Editing a nanobody against an AlpA family phage regulatory protein

A phenylalanine on a loop was the most distinctive residue of the site, offering a flat aromatic ring for a binder to lean on. The target, an AlpA family phage regulatory protein from Halieaceae, also presented a proline-rich loop, strands bearing isoleucines and a helix with adjacent glutamates.

Target sequence: MKNIQNSHASPGKSSELPAFISIKQLQAMLGGKSRSTINRWRNDGHLPPPIQIGANTVVWPLEEILQWRDSLIHGGA

Starting nanobody (VHH): EVQLVESGGGLVQAGESLRLSCAASGSTLRITAMGWYRQPPGKQREGVAAIDSFSGTVYAESVKGRFAISKANAKNTVYLQMNSLRPEDTAVYYCKVWQSLTTYWGQGTQVTVSS

Folding the sequences together gives this model.
Amino acid sequence: MKNIQNSHASPGKSSELPAFISIKQLQAMLGGKSRSTINRWRNDGHLPPPIQIGANTVVWPLEEILQWRDSLIHGGA
Amino acid sequence: EVQLVESGGGLVQAGESLRLSCAASGSTLRITAMGWYRQPPGKQREGVAAIDSFSGTVYAESVKGRFAISKANAKNTVYLQMNSLRPEDTAVYYCKVWQSLTTYWGQGTQVTVSS
Repeated sequence: MKNIQNSHASPGKSSELPAFISIKQLQAMLGGKSRSTINRWRNDGHLPPPIQIGANTVVWPLEEILQWRDSLIHGGA
Repeated sequence: EVQLVESGGGLVQAGESLRLSCAASGSTLRITAMGWYRQPPGKQREGVAAIDSFSGTVYAESVKGRFAISKANAKNTVYLQMNSLRPEDTAVYYCKVWQSLTTYWGQGTQVTVSS
């Protein structure tokens, strides 16, 4: 049986950010980091991988970005 | 490590429906999103849809309104309901899982839509 830490959908999903965020939203979350900084972090493997949706859309799962940011604060990679 | 098992592919006629499923097993803690990509013959793999742990979704414009992504009560199984299928939907469909800095791919399942 898989470990389940939370068996209910979270009612807190009403945040201002969508479930999948754009690069502009990511830049804002990171204090206005430049697109070139974000792209460098993508290329170096320091940022969670994005989802390429269709031909021109790249988004990130918000939960993934939040966990990644938290890991930086608490000594993550 | 996460293992992905896809199922539900096959041969159908244009206008028909198919439902793909993908079950994740192994070290599934902190999976934050699951989704589907497809690779049409002779083309690059492209993202089709994704769903996060709170059931938020994103779709490629080409499938919006025809495809629906969903998950079981646990976030370990993802489904893709494909309605009003067209020949251009013919592709190998891959499940993908996002876990921290790592992603995992399934082996792929063939979907063929004949006219």

All structures and outcomes here were computed, with effects on binding read from models of the complex and nothing measured. Numbering runs sequentially along each chain, not by an antibody scheme. Each round was compared with the parent, the best design up to that point.

In the starting model, the binder's CDR2 lay over target F20, while binder T32 and S53 hydrogen-bonded to target E64 and E63, respectively. CDR3 covered the target's proline-rich loop, and framework residues Y37 and G47 bonded to the target backbone between Q52 and G54.

Round 1 tried T32D in CDR1, which was predicted to leave the binder binding less tightly. The threonine had rested against target E63 and E64 and hydrogen-bonded to E64. The variant could not be placed on the target with confidence, so its contacts were unknown, but a carboxylate beside those glutamates would plausibly be repelled. T32 stayed.

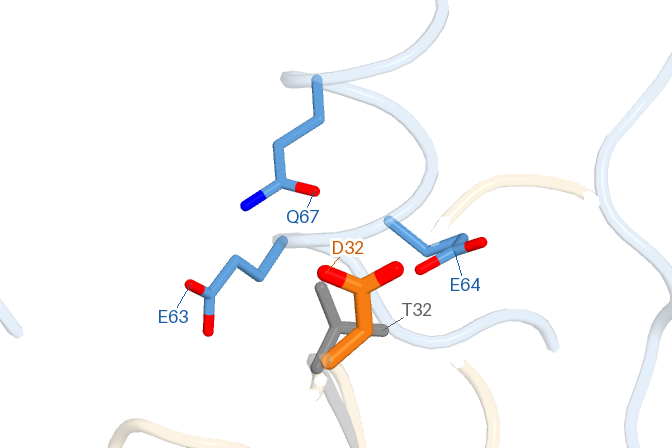
T32D laid onto the parent's pose near target E63, E64 and Q67, with the old side chain gray, the new one orange and target residues blue. Only one of the repeated predictions is pictured each time, with dashes for its possible hydrogen bonds; a bond that most other predictions lack is treated as absent in the text.

In round 2, W98S in CDR3 left the predicted hold on the target about as it was. The tryptophan had covered target I51 and P61 and hydrogen-bonded to the backbone of P49, whereas serine only grazed target E64. Binder T103 also lost target P49. Near target E63, binder S53 gained a backbone hydrogen bond, but binder D52 brought a like charge close. The contacts did not explain why so large a ring was missed so little. The parent kept W98.

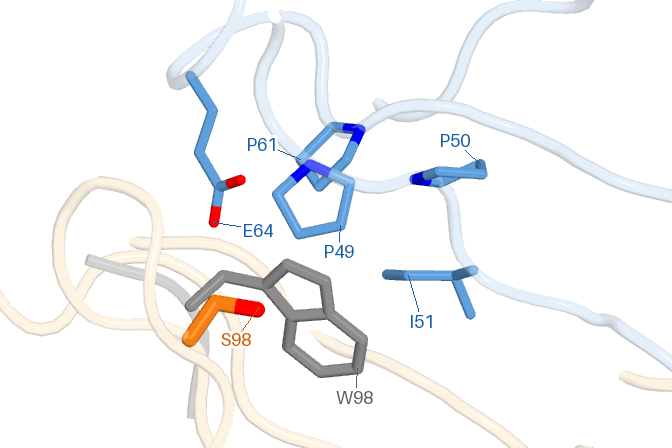
W98S with target P49, P50, I51, P61 and E64.

Round 3 brought S53R in CDR2, and with it the binder's hold was predicted to tighten. The serine's hydrogen bond to target E63 disappeared, and the arginine merely brushed target Q67. Binder Y37 settled against target Q52, while the binder gave up contacts from T32 to target E63, A33 to target P61 and G47 to the backbone of target Q52. These changes hardly accounted for a gain, though a positive charge near the acidic helix may have helped even without a salt bridge. S53R was carried forward.

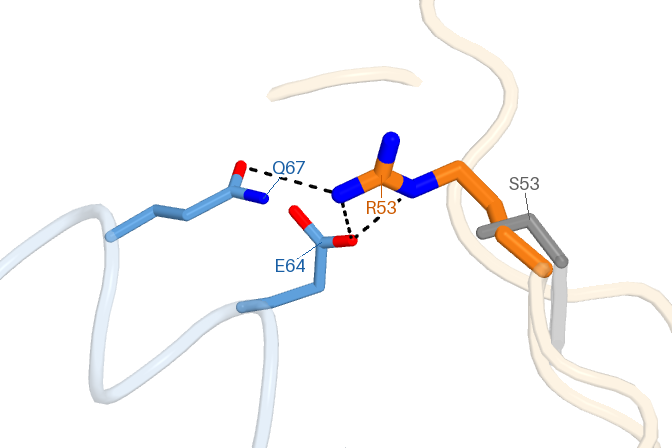
S53R near target E64 and Q67, with the old binder laid onto the new pose.

Round 4 combined I51F, F54N and T57V in the binder's CDR2, and the computed result was far weaker binding. In the parent, binder F54 had leaned on target E63, while binder I51 lay at the fringe of target F20 and binder T57 at the fringe of target A19 and F20. No reliable pose emerged for the variant. A bulky ring at position 51 might have distorted the loop, but no single edit could be blamed, and all were dropped.

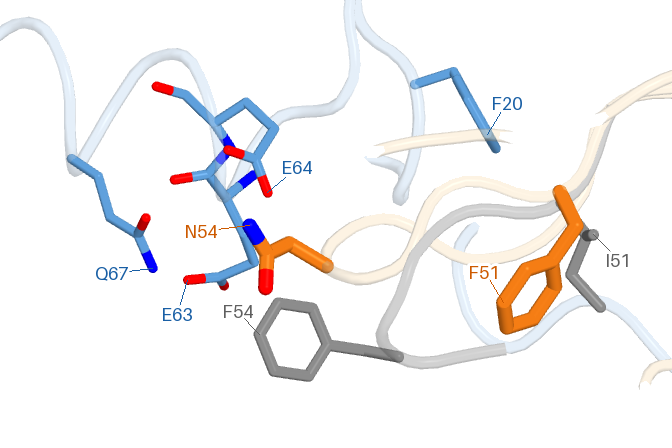
F54N and I51F laid onto the parent's pose, with target F20, E63, E64 and Q67.

In round 5, according to the prediction, the D52T variant bound better than the parent. The CDR2 aspartate had touched target F20, and threonine reached both F20 and P61. Binder E46 gained contact with target G54, while binder A50 lost F20. A neutral side chain with a methyl group likely suited those nonpolar rings better, and it also removed a negative charge from the neighborhood of target E63. D52T joined the parent.

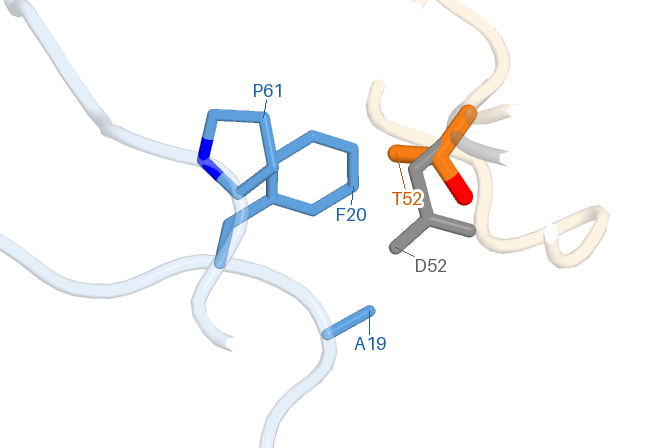
D52T with target A19, F20 and P61.

Round 6 tested G56N in CDR2, which was predicted to make the binder bind more tightly. Glycine had only skimmed target A19 and F20, and asparagine lay snugly against both. With no other contacts changing, the simplest reading was that a modest side chain filled empty space beside the target's ring. G56N was kept.

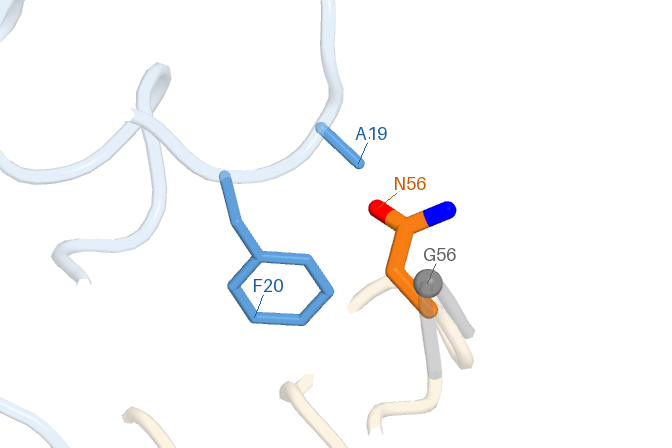
G56N with target A19 and F20.

In round 7, T102P in CDR3 left the modelled hold far looser than the parent's. The threonine had scarcely met target P49, and proline made no lasting contact. The larger losses lay elsewhere: binder L101 came off target P48, binder T103 came off target P49, and binder R45 lost a backbone hydrogen bond to target Q52. Proline restricts the backbone and lacks an amide hydrogen, so it may have bent CDR3 and pulled its neighbors away. The edit was discarded.

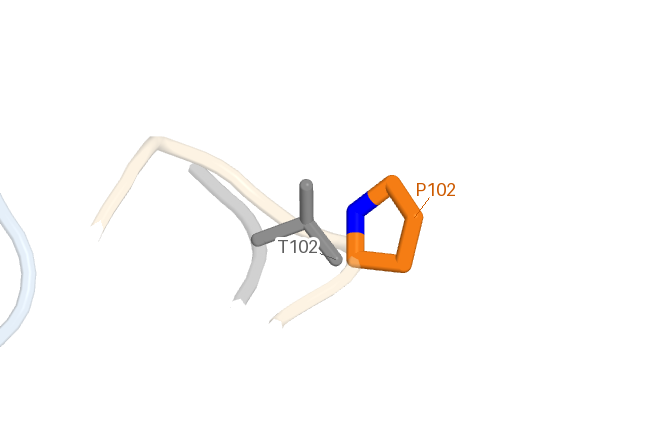
T102P, with the old binder laid onto the new pose and no target residue near enough to draw.

Round 8 made F54Y in CDR2 together with W98V and S100W in CDR3, and with these present the hold was expected to loosen. Binder Y54 kept the contact with target E63 and added a hydrogen bond to Q67. Binder V98 still touched target P49 but lost the tryptophan's contact with I51 and its bond to the P50 backbone. Binder W100 reached target W68, where serine had only grazed P49. Elsewhere, binder K96 bonded to the target P50 backbone, binder L101 gained target H46 and L47, and binder T103 left target P49. The new contacts evidently did not outweigh the rearrangement, though its cost could not be assigned to one edit. The parent was unchanged.

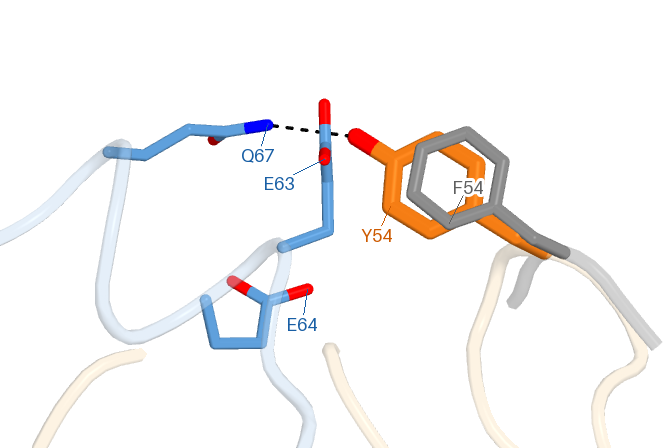
F54Y with target E63, E64 and Q67.

Round 9 tried S100G in CDR3, for which computed binding was essentially unaltered. Serine had been at the edge of target P49, and glycine was similarly marginal to P48 and P49. Binder L101 picked up target L47 without evident benefit. The serine side chain seemed to contribute little, but with nothing gained, S100 stayed.

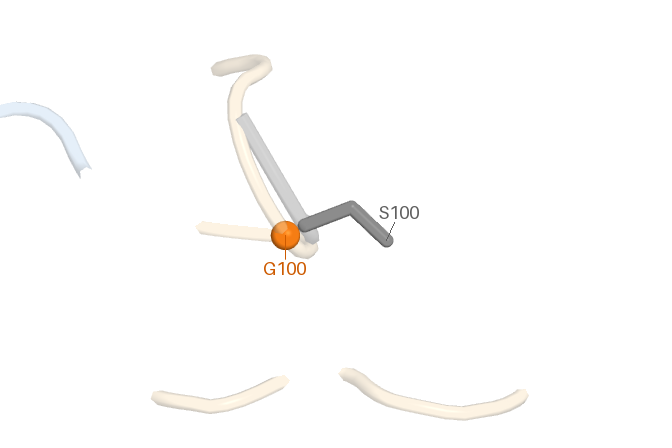
S100G, with no target residue near enough to draw.

In round 10, the variant carrying F54S and V58I in CDR2 and T102S in CDR3 was predicted to bind better than the parent. Where the binder's phenylalanine had simply leaned on target E63, S54 hydrogen-bonded to it through both backbone and side chain. Binder T52 also bonded to E63, and binder R53 formed a salt bridge with it. Binder I58 kept the valine's contacts with target F20 and I53 and extended to V59. Binder S102 remained peripheral to target P49, and binder R45 lost its backbone bond to target Q52. Donors around a carboxylate and fuller coverage of a nonpolar patch were both plausible causes, but neither was tested alone. All three edits were carried forward.

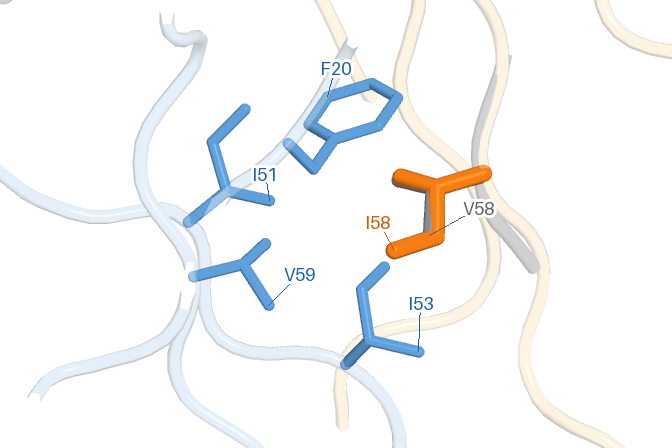
V58I with target F20, I51, I53 and V59.

Round 11 tested T103L in CDR3, which in the models left the binder with a weaker predicted grip. Leucine sat against target P49 as threonine had, and the salt bridge from binder R53 to target E63 was lost. That distant change was an uncertain explanation, and the local contacts offered none, but the larger nonpolar side chain found no additional partner. T103 was retained.

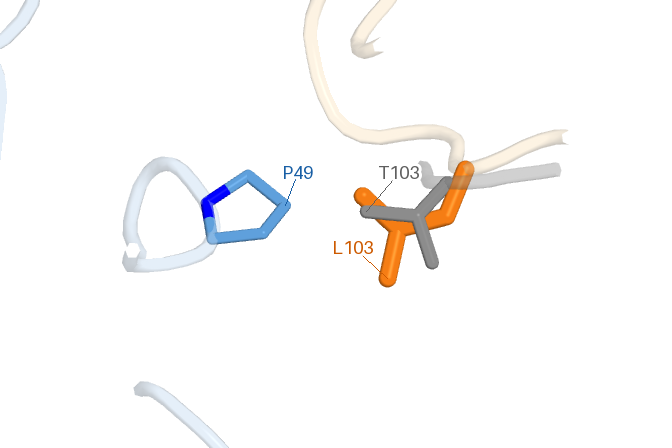
T103L with target P49.

In round 12, N56Y and I58A in CDR2, with T103K in CDR3, left the predicted hold far looser. In the parent, binder N56 had covered target A19 and F20, binder I58 had spanned target F20, I53 and V59, and binder T103 had met target P49. The variant's placement was too uncertain to read contacts from. Alanine may have left a hollow, tyrosine may have crowded the ring, or lysine may have suited the proline poorly, and the round could not separate these possibilities. None was kept.

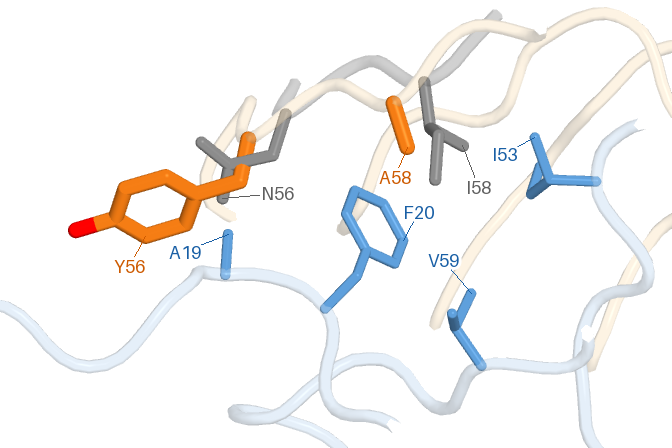
I58A and N56Y laid onto the parent's pose, with target A19, F20, I53 and V59.

Round 13 introduced L101F in CDR3, and with it the hold was expected to stay about level. Leucine had touched target H46 and P48, and phenylalanine added L47 and W68. Binder R53 again lost its salt bridge to target E63. Either the changes offset each other or neither mattered much, and the latter would cast further doubt on that bridge as the explanation for round 11. The parent kept L101.

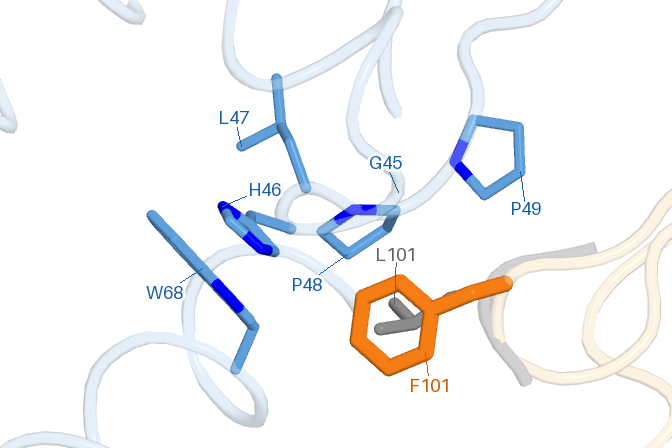
L101F with target H46, L47, P48 and W68 among the residues drawn.

Round 14 tried T32S in CDR1, and computed binding was practically unchanged. Serine rested against target E64 just as threonine had, although the bridge from binder R53 to target E63 dropped out once more. Read alongside T32D, this suggested that the position could spare a methyl group but was ill suited to a negative charge. T32 remained.

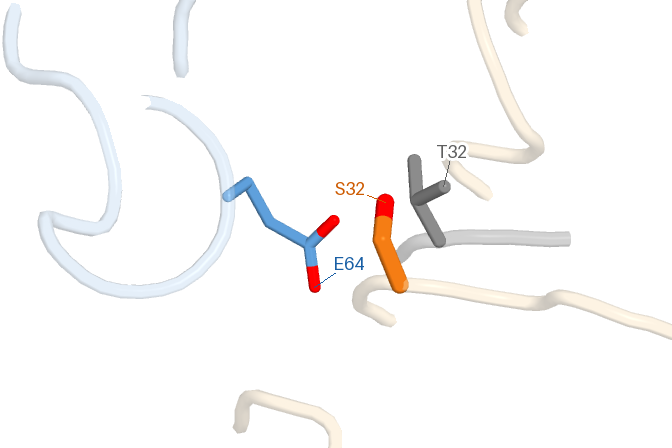
T32S with target E64.

In round 15, according to the prediction, the Y59K variant bound much as the parent did. Tyrosine and lysine at this binder CDR2 position each made only glancing contact with target I53, and nothing else shifted. The side chain probably lay too far outside the interface for its ring or charge to matter. The edit was not adopted.

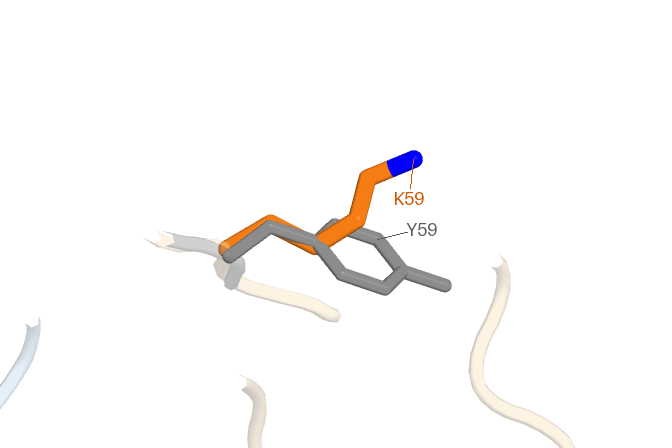
Y59K, with no target residue near enough to draw.

Round 16 made L101Q in CDR3, which was expected to weaken binding. Glutamine kept the leucine's contact with target P48, exchanged H46 for W68 and formed a backbone hydrogen bond to E64. Binder T32 gained contact with target E63 and a bond to E64, and binder A33 regained target P61. However, binder T52 lost both target P61 and its bond to E63, and binder R53 lost a salt bridge to target E64. Since leucine and phenylalanine had performed alike, a nonpolar residue here may have helped seat the binder so that CDR2 stayed engaged. L101 stayed.

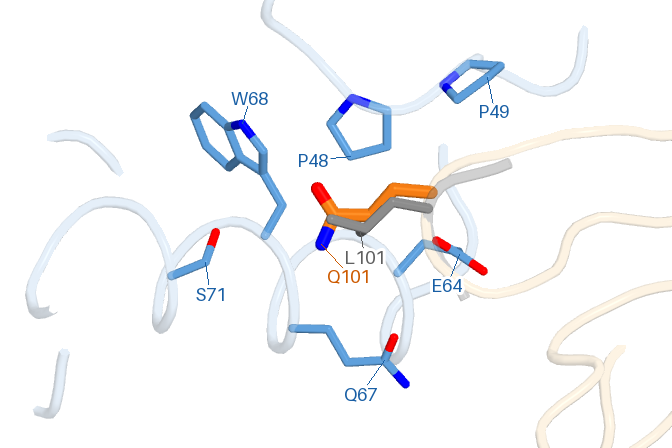
L101Q near target P48, P49, E64 and W68, with the old binder laid onto the new pose.

The best design overall was the one from round 10, carrying D52T, S53R, F54S, G56N, V58I and T102S. Its interface was modelled with confidence, and it was predicted to bind far better than the starting nanobody.

Final sequence: EVQLVESGGGLVQAGESLRLSCAASGSTLRITAMGWYRQPPGKQREGVAAITRSSNTIYAESVKGRFAISKANAKNTVYLQMNSLRPEDTAVYYCKVWQSLSTYWGQGTQVTVSS

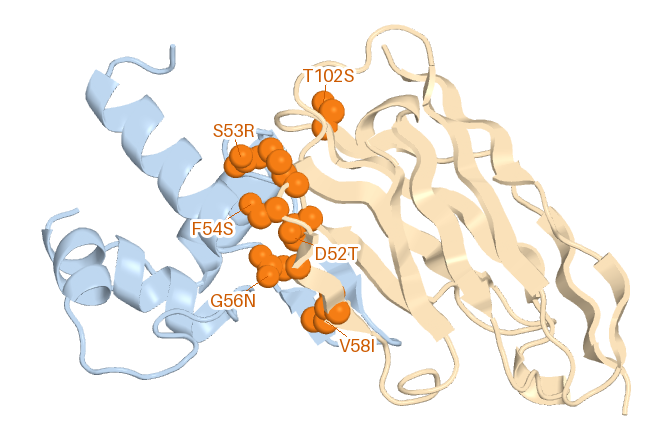
The final complex, with the target pale blue, the binder pale orange and side chains that differ from the start as orange spheres.

Taken together, the predictions favored a CDR2 that served both the nonpolar patch around target F20 and the acidic helix. The patch suited a neutral threonine at binder position 52 and a modest side chain such as asparagine at 56, with isoleucine at 58 spanning target F20, I53 and V59. The helix suited positive charge and hydrogen-bond donors: binder R53 paired with target E63 and E64 and bonded to Q67, while binder T52 and S54 bonded to E63. Support for S54 and I58 came only from a combined edit.

Along the target's proline-rich loop, the models favored leucine or phenylalanine at binder position 101 and threonine over leucine at 103. Binder W98 covered target P49 and I51, although serine was tolerated there early on, and framework Y37 and G47 bonded to the backbone of target Q52 and G54. At the margins, the binder accepted serine at 32, lysine at 59 and glycine at 100. The predictions argued against aspartate at binder positions 32 and 52 near the target's glutamates, glutamine at 101 and, most strongly among the single edits, proline at 102.